# Nanobody edits at the hSac2 domain of human SAC2

The target is the hSac2 domain of the human phosphatidylinositide phosphatase SAC2. The site combines helical surfaces with a short strand and nearby loops.

Target sequence: RSHQELISQLLQSYMKLLLPDDEKFHGGWALIDCDPSLIDATHRDVDVLLLLSNSAYYVAYYDDEVDKVNQYQRLSLENLEKIEIGPEPTLFGKPKFSCMRLHYRYKEASGYFHTLRAVMRNPEEDGKDTLQCIAEMLQITKQAMGSDLPIIEKKLERKSSKPHEDII

Starting nanobody: QVQLVESGGGLVQPGGSLRLSCAASGFGFFSLYMIWVRQAPGKGPEWIAYIIGGETYTRDDSTKGRFTISRDNAKNTLYLQMTSLKPEDTALYYCAREKALSGYKKYRGPGTQVTVSS

Backbone model:
């Protein structure tokens, strides 16, 4: 059984578990959290499942020690403000990878975001094409709700999101 | 191998109607979404409408309710019904599909030309 088959089964399982019946599944992807606040004594790549419905997206943190999602966040597309895609400074001397930064409002305030990168299988890839496809699907979905969503290509600053305490 | 072939375009007068077809082969019809996109000369691509799992979604800011997407699963065919056509609807229209899980926009057809002119 291939690694991609296992990921697809995982995405199907969590799509069924997390999405309510009144939301229509649009897509799902396995990504990696690029959050620089994870660089202390425990800094590891953190696996994320990104799930998209017709009205919301879900950032679900997968814990490979217990083989399940330990926590997730549902974010309404109404609160998704913009998407940035571009290189971020590398860690450990590896080549730069493209990251996707999803900026959202929380309790009417801006400054919150997730920074995610694609899983690469080929050292020649930087992941930009995959992230652009995901960003376009988020954009199309939000535009179908009647609102625009800018996608901006730029070099990303290495920074952490504002914290918040009520994650579902 | 996935193939998509569009048809039904042509020259039409303002106010006219056309129905575009996209014949699809080589995939499971309900497991992926399909989308209509248009591209006018000198402009970027603009999505028009998509369908996934029997649910339809349209871009109302561009089409103002004049276009309807539908699908005939028995014929494996996607449709775009266009009414009240205007000169600004002139473009190459194509269909595309993407896998819903870990998908990348990989397949589009060559397109069918729609020209709205007096």

Numbering is sequential along each chain. All structures and binding effects described here are computed, not measured. Each mutant is compared with the parent sequence, the best design up to that point.

## Tyr33 to Leu

Binder Tyr33, in CDR1, rests against target Met137. Our model estimates that leucine here leaves binding essentially unchanged, and the parent sequence stays. Leu33 still meets Met137, suggesting that this contact does not require a ring.

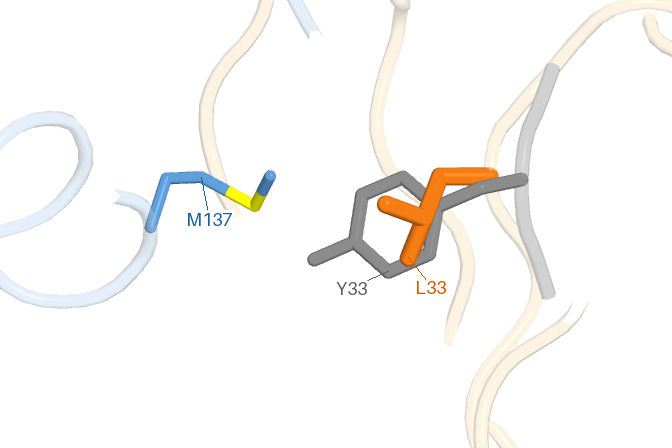
Tyr33 to Leu beside target Met137, with the old side chain gray, the new one orange and target residues blue. Here and below, any dashes link polar atoms that lie close in one sampled model; the text goes by what most predictions agree on, which may be fewer bonds.

## Ile52 to Thr

Binder Ile52, in CDR2, lies against target Lys24 and His26. The predicted outcome of threonine here is no real change in binding, so isoleucine stays. The smaller side chain keeps only His26, implying that its contact with Lys24 is dispensable.

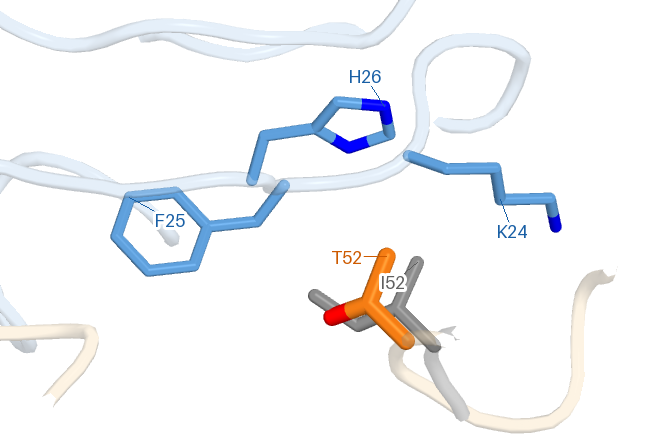
Ile52 to Thr near target Lys24, Phe25 and His26.

## Ile52 to Tyr, Tyr57 to His, Leu101 to Glu and Gly103 to Leu

In the binder's CDR2, Ile52 touches target Lys24 and His26, and Tyr57 touches His26 and Asn54. In CDR3, Leu101 meets target Leu11, Gln12 and Phe25, while Gly103 grazes Trp29. If edited this way, the binder is expected to bind far less strongly, and the edits are dropped. No reliable pose emerges. Burying glutamate in a largely nonpolar patch may be costly, but no edit is isolated.

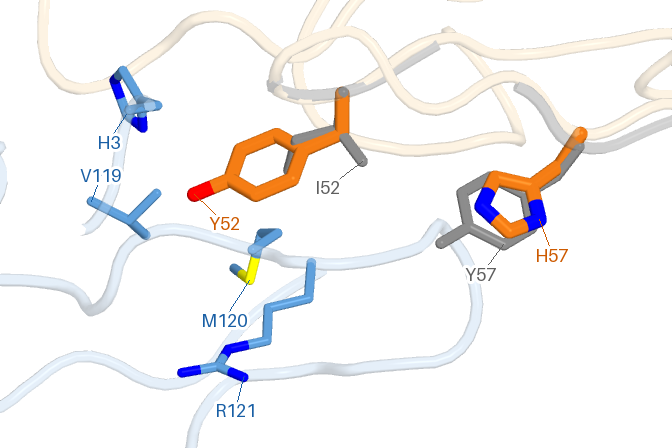
Ile52 to Tyr and Tyr57 to His near target His3, Val119, Met120 and Arg121, with the old binder overlaid on the new pose.

## Tyr57 to Phe, Ala100 to Val and Lys105 to Ile

Binder Tyr57 contacts target His26 and Asn54. In CDR3, Ala100 touches target Phe25 and hydrogen-bonds to Gly28, backbone to backbone, while Lys105 has no lasting contact. For this mutant, predicted association is disfavored relative to the parent sequence, which stands. The binder docks differently, with Val100 against target Leu6, Tyr62 and Asp67. Branched valine may fit poorly beside the strand, though the other edits could contribute.

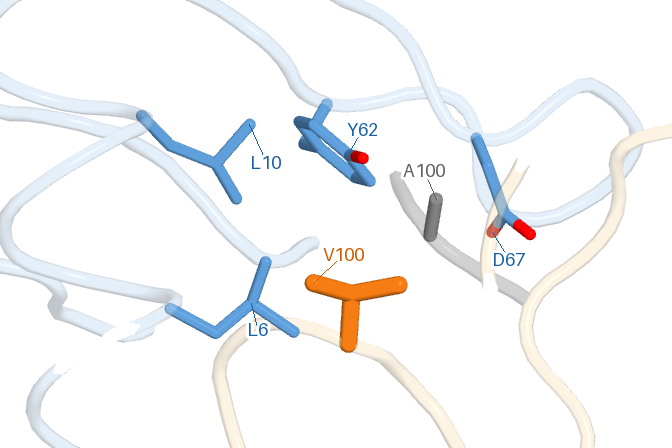
Ala100 to Val near target Leu6, Leu10, Tyr62 and Asp67, with the old binder overlaid on the new pose.

## Glu98 to Arg

Binder Glu98, in CDR3, only brushes target Met137. The arginine mutant's modelled affinity appears higher, and it becomes the parent sequence. Arg98 forms a salt bridge with target Glu136, hydrogen-bonds to the Cys133 backbone and lies along Met137. Reversing the charge probably turns repulsion from Glu136 into attraction.

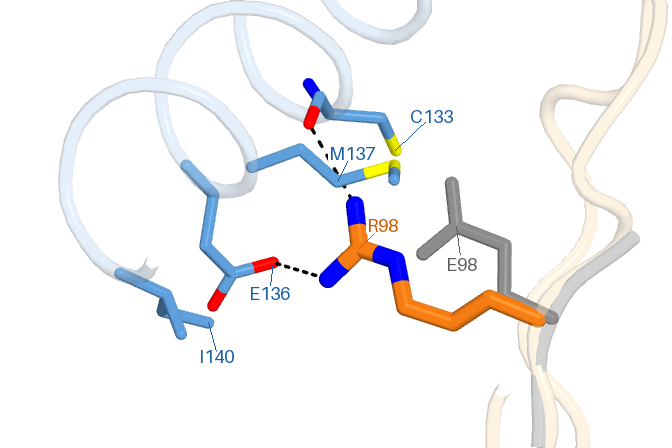
Glu98 to Arg near target Cys133, Glu136, Met137 and Ile140.

## Tyr33 to Phe, Lys99 to Leu and Leu101 to Ile

Binder Tyr33 touches target Met137, Lys99 in CDR3 has no stable partner, and Leu101 meets target Gln12 and Phe25. Taken together, these edits may well tighten predicted binding slightly, and all are carried forward. Phe33 keeps Met137, Leu99 skims target Trp29, and Ile101 adds target Ser8 and Leu11, although some contacts elsewhere lapse. Better nonpolar fit is plausible, but the credit cannot be divided.

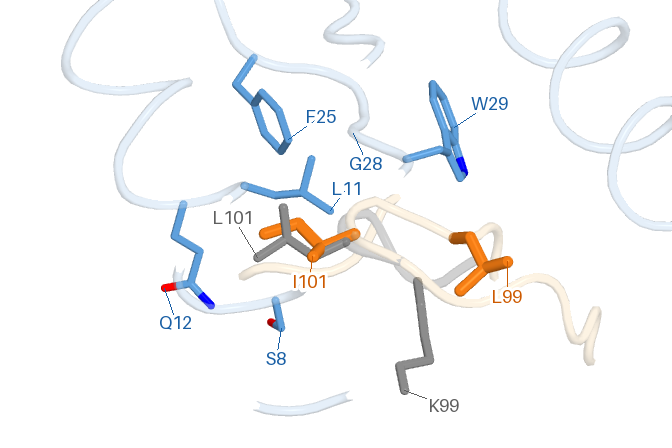
Leu101 to Ile and Lys99 to Leu near target Ser8, Leu11, Gln12, Phe25 and Trp29.

## Tyr104 to Phe

Binder Tyr104, in CDR3, sits against target Thr130. Our model estimates that removing its hydroxyl hardly changes binding, so tyrosine stays. Phe104 also reaches target Trp29, Cys133 and Ile134, a gain perhaps offset as binder Arg98 leaves target Met137.

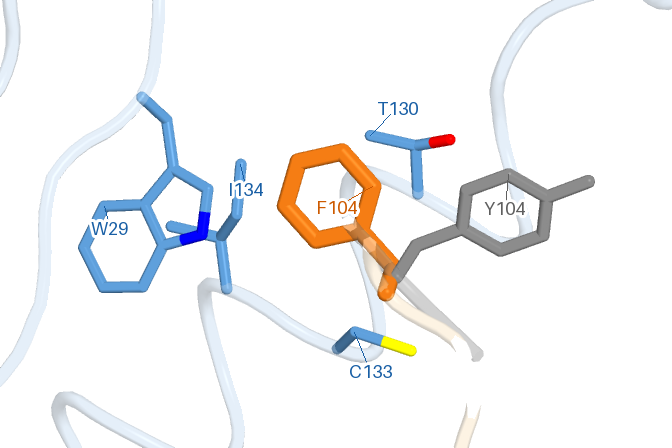
Tyr104 to Phe near target Trp29, Thr130, Cys133 and Ile134.

## Ser31 to Asn, Gly54 to Asp and Tyr104 to Phe

Binder Ser31 (CDR1) and Gly54 (CDR2) make no persistent contact, while Tyr104 touches target Thr130. The computed outcome is no real change in binding, and the parent sequence stands. Asn31 and Asp54 find no steady partners and Phe104 shifts to target Arg121, apparently an even exchange.

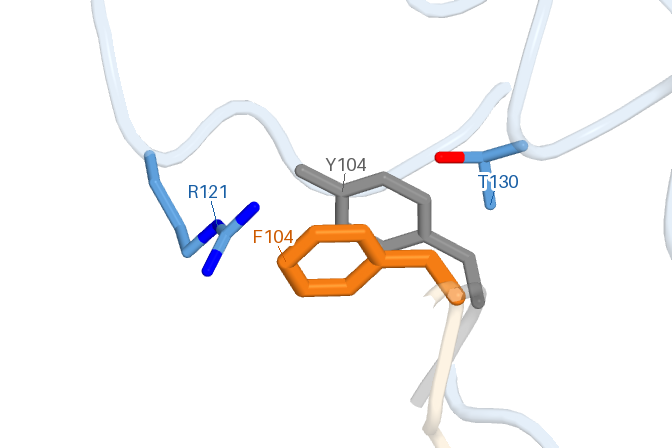
Tyr104 to Phe near target Arg121 and Thr130.

## Gly28 to Asn, Ala100 to Ser and Tyr104 to Phe

The binder's own Gly28, in CDR1, has no regular contact. Binder Ala100 pairs with the backbone of target Gly28, and Tyr104 meets target Thr130. With these edits, the binder is predicted to bind about as strongly, and none is kept. Asn28 remains unengaged and Phe104 touches target Thr130 and Cys133. Ser100 preserves the backbone bond, suggesting that a small side chain fits here.

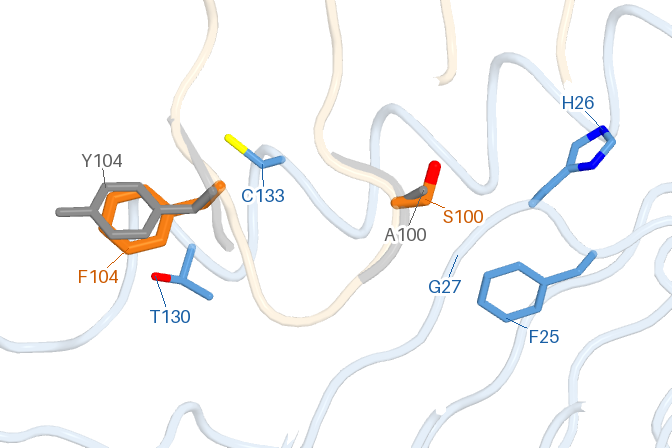
Ala100 to Ser and Tyr104 to Phe near target Phe25, His26, Gly27, Thr130 and Cys133.

## Tyr57 to Phe, Ile101 to Tyr and Tyr104 to Ser

Binder Tyr57 contacts target His26, Asn54 and Ala144; Ile101 covers target Ser8, Leu11, Gln12 and Phe25; and Tyr104 touches target Thr130. For this mutant, computed association is disfavored, so the parent sequence remains. Phe57 loses Ala144, Tyr101 keeps the same neighbors, and Ser104 meets target Asp129 and Thr130. These modest shifts do not clearly explain the loss.

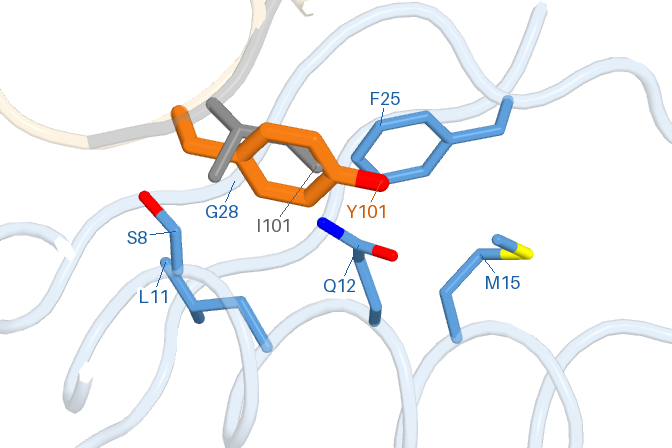
Ile101 to Tyr near target Ser8, Leu11, Gln12, Met15 and Phe25.

## Phe33 to Asn, Ser102 to Arg and Lys106 to Ala

Binder Phe33 rests on target Met137. In CDR3, Ser102 pairs with the backbone of target Gly28, and Lys106 touches target Cys133 and forms a salt bridge with Glu136. The mutant's predicted affinity appears far lower, and it is discarded. Its pose is uncertain. Lost nonpolar packing, a lost salt bridge and crowding at the strand are all possible causes.

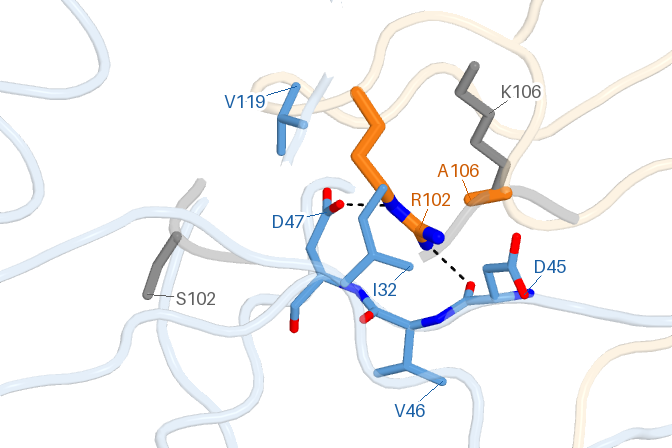
Ser102 to Arg and Lys106 to Ala near target Ile32, Asp45, Val46 and Asp47, with the old binder overlaid on the new pose.

## Phe33 to Asn, Tyr57 to Phe, Ala100 to Leu and Lys106 to Ala

Binder Phe33 meets target Met137, and Tyr57 meets target His26, Asn54 and Ala144. Binder Ala100 bonds to target Gly28, and Lys106 engages target Cys133 and Glu136. Taken as a whole, this mutant is predicted to bind far less tightly and is set aside. Again the model cannot place the binder reliably. Asn33 and Ala106 recur from the previous mutant, which casts suspicion on them without isolating either.

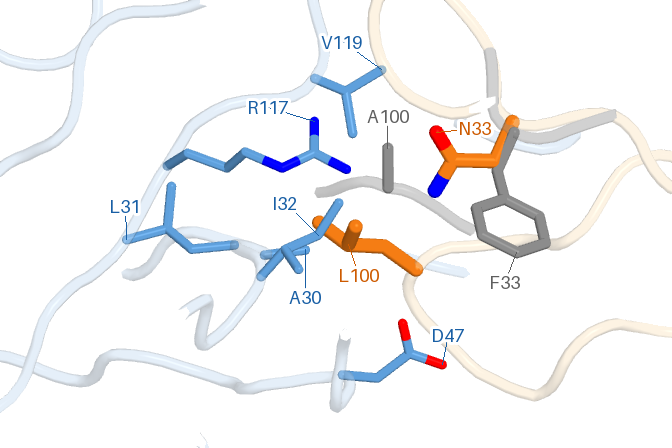
Ala100 to Leu and Phe33 to Asn near target Ala30, Leu31, Ile32 and Arg117, with the old binder overlaid on the new pose.

## Ser31 to Asn, Gly54 to Asp, Ala100 to Ser and Tyr104 to Phe

Binder Ser31 and Gly54 lack stable contacts, Ala100 bonds to target Gly28, and Tyr104 touches target Thr130. Our model estimates that these edits boost binding, and the mutant becomes the parent sequence. Asn31 stays free, Asp54 grazes target Lys24, Ser100 keeps the backbone bond, and Phe104 settles against target Trp29, Thr130 and Ile134.

Only Ser100 separates this mutant from an earlier neutral one, yet it brought no predicted gain alongside Asn28 and Phe104. The benefit therefore seems to depend on the combination.

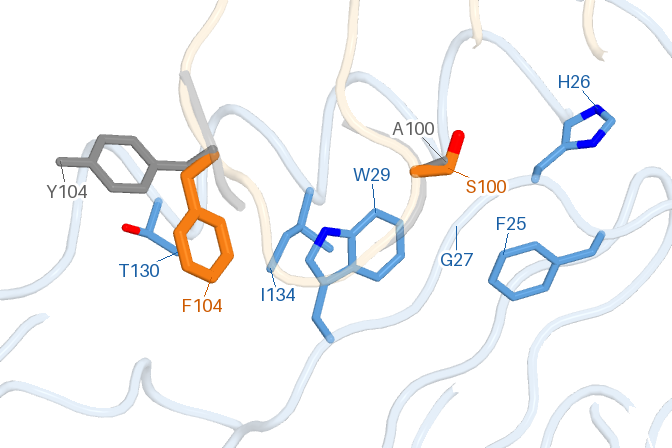
Ala100 to Ser and Tyr104 to Phe near target Phe25, His26, Trp29, Thr130 and Ile134.

## Phe33 to Ile, Arg98 to Met and Phe104 to Asn

Binder Phe33 touches target Met137; Arg98 engages target Cys133, Glu136 and Met137; and Phe104 covers target Trp29, Thr130 and Ile134. The predicted outcome is a loss of binding, so the edits are dropped. Ile33 meets target His26 and Met137. Met98 lies against the helix without a salt bridge, and Asn104 loses steady contact; either change could weaken the interface.

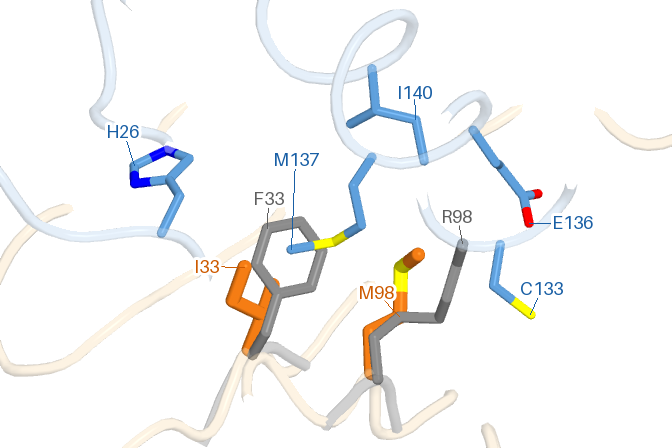
Arg98 to Met and Phe33 to Ile near target His26, Glu136, Met137 and Ile140.

## Thr58 to Val

Binder Thr58, in CDR2, just reaches target Ala144. If given valine here, the binder is expected to bind about as strongly, and threonine stays. Val58 makes no lasting contact, consistent with a peripheral position.

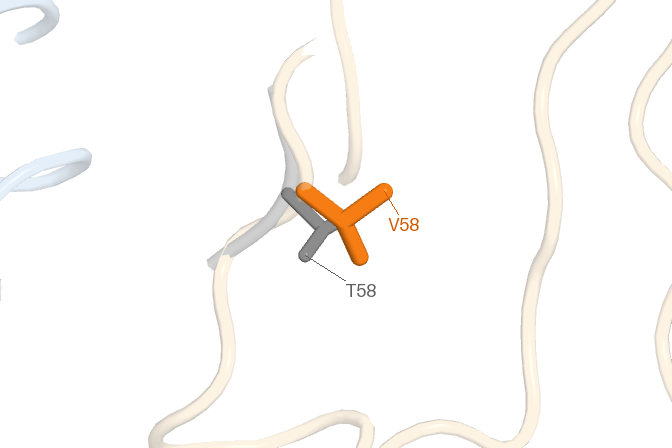
Thr58 to Val, with no target residue close enough to draw.

## The final design and what the target favors

The best design carries Ser31 to Asn, Tyr33 to Phe, Gly54 to Asp, Glu98 to Arg, Lys99 to Leu, Ala100 to Ser, Leu101 to Ile and Tyr104 to Phe. Its predicted binding is far better than the starting nanobody's, and its interface is modelled with confidence.

Final sequence: QVQLVESGGGLVQPGGSLRLSCAASGFGFFNLFMIWVRQAPGKGPEWIAYIIGDETYTRDDSTKGRFTISRDNAKNTLYLQMTSLKPEDTALYYCARRLSISGFKKYRGPGTQVTVSS

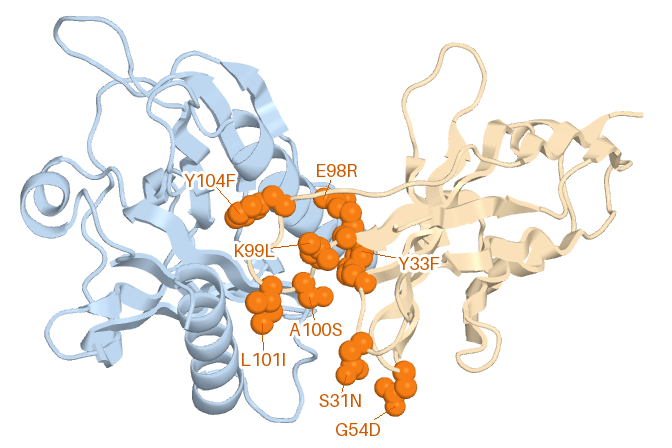
The final complex, with the target pale blue, the binder pale orange and side chains that differ from the start as orange spheres.

The predictions favor positive charge facing target Glu136, supplied by binder Arg98 and Lys106, with direct evidence for Arg98. They favor nonpolar cover over target Met137, Ile140 and Ala144 from binder Phe33, Ile35, Trp47 and Tyr50, although only position 33 was varied. Binder Tyr50, Ile52 and Tyr57 gather around target His26.

In CDR3, the favored designs keep small residues at 100 and 102, whose backbones bond to target Gly28. They place an aliphatic residue at 101 against target Leu11 and Phe25, and an aromatic ring at 104 near target Trp29 and Thr130. On the less certain evidence of combined edits, the predictions argue against bulk at 100 or 102, glutamate or tyrosine at 101, small polar residues at 33 or 104, and removing the positive charge at 98 or 106.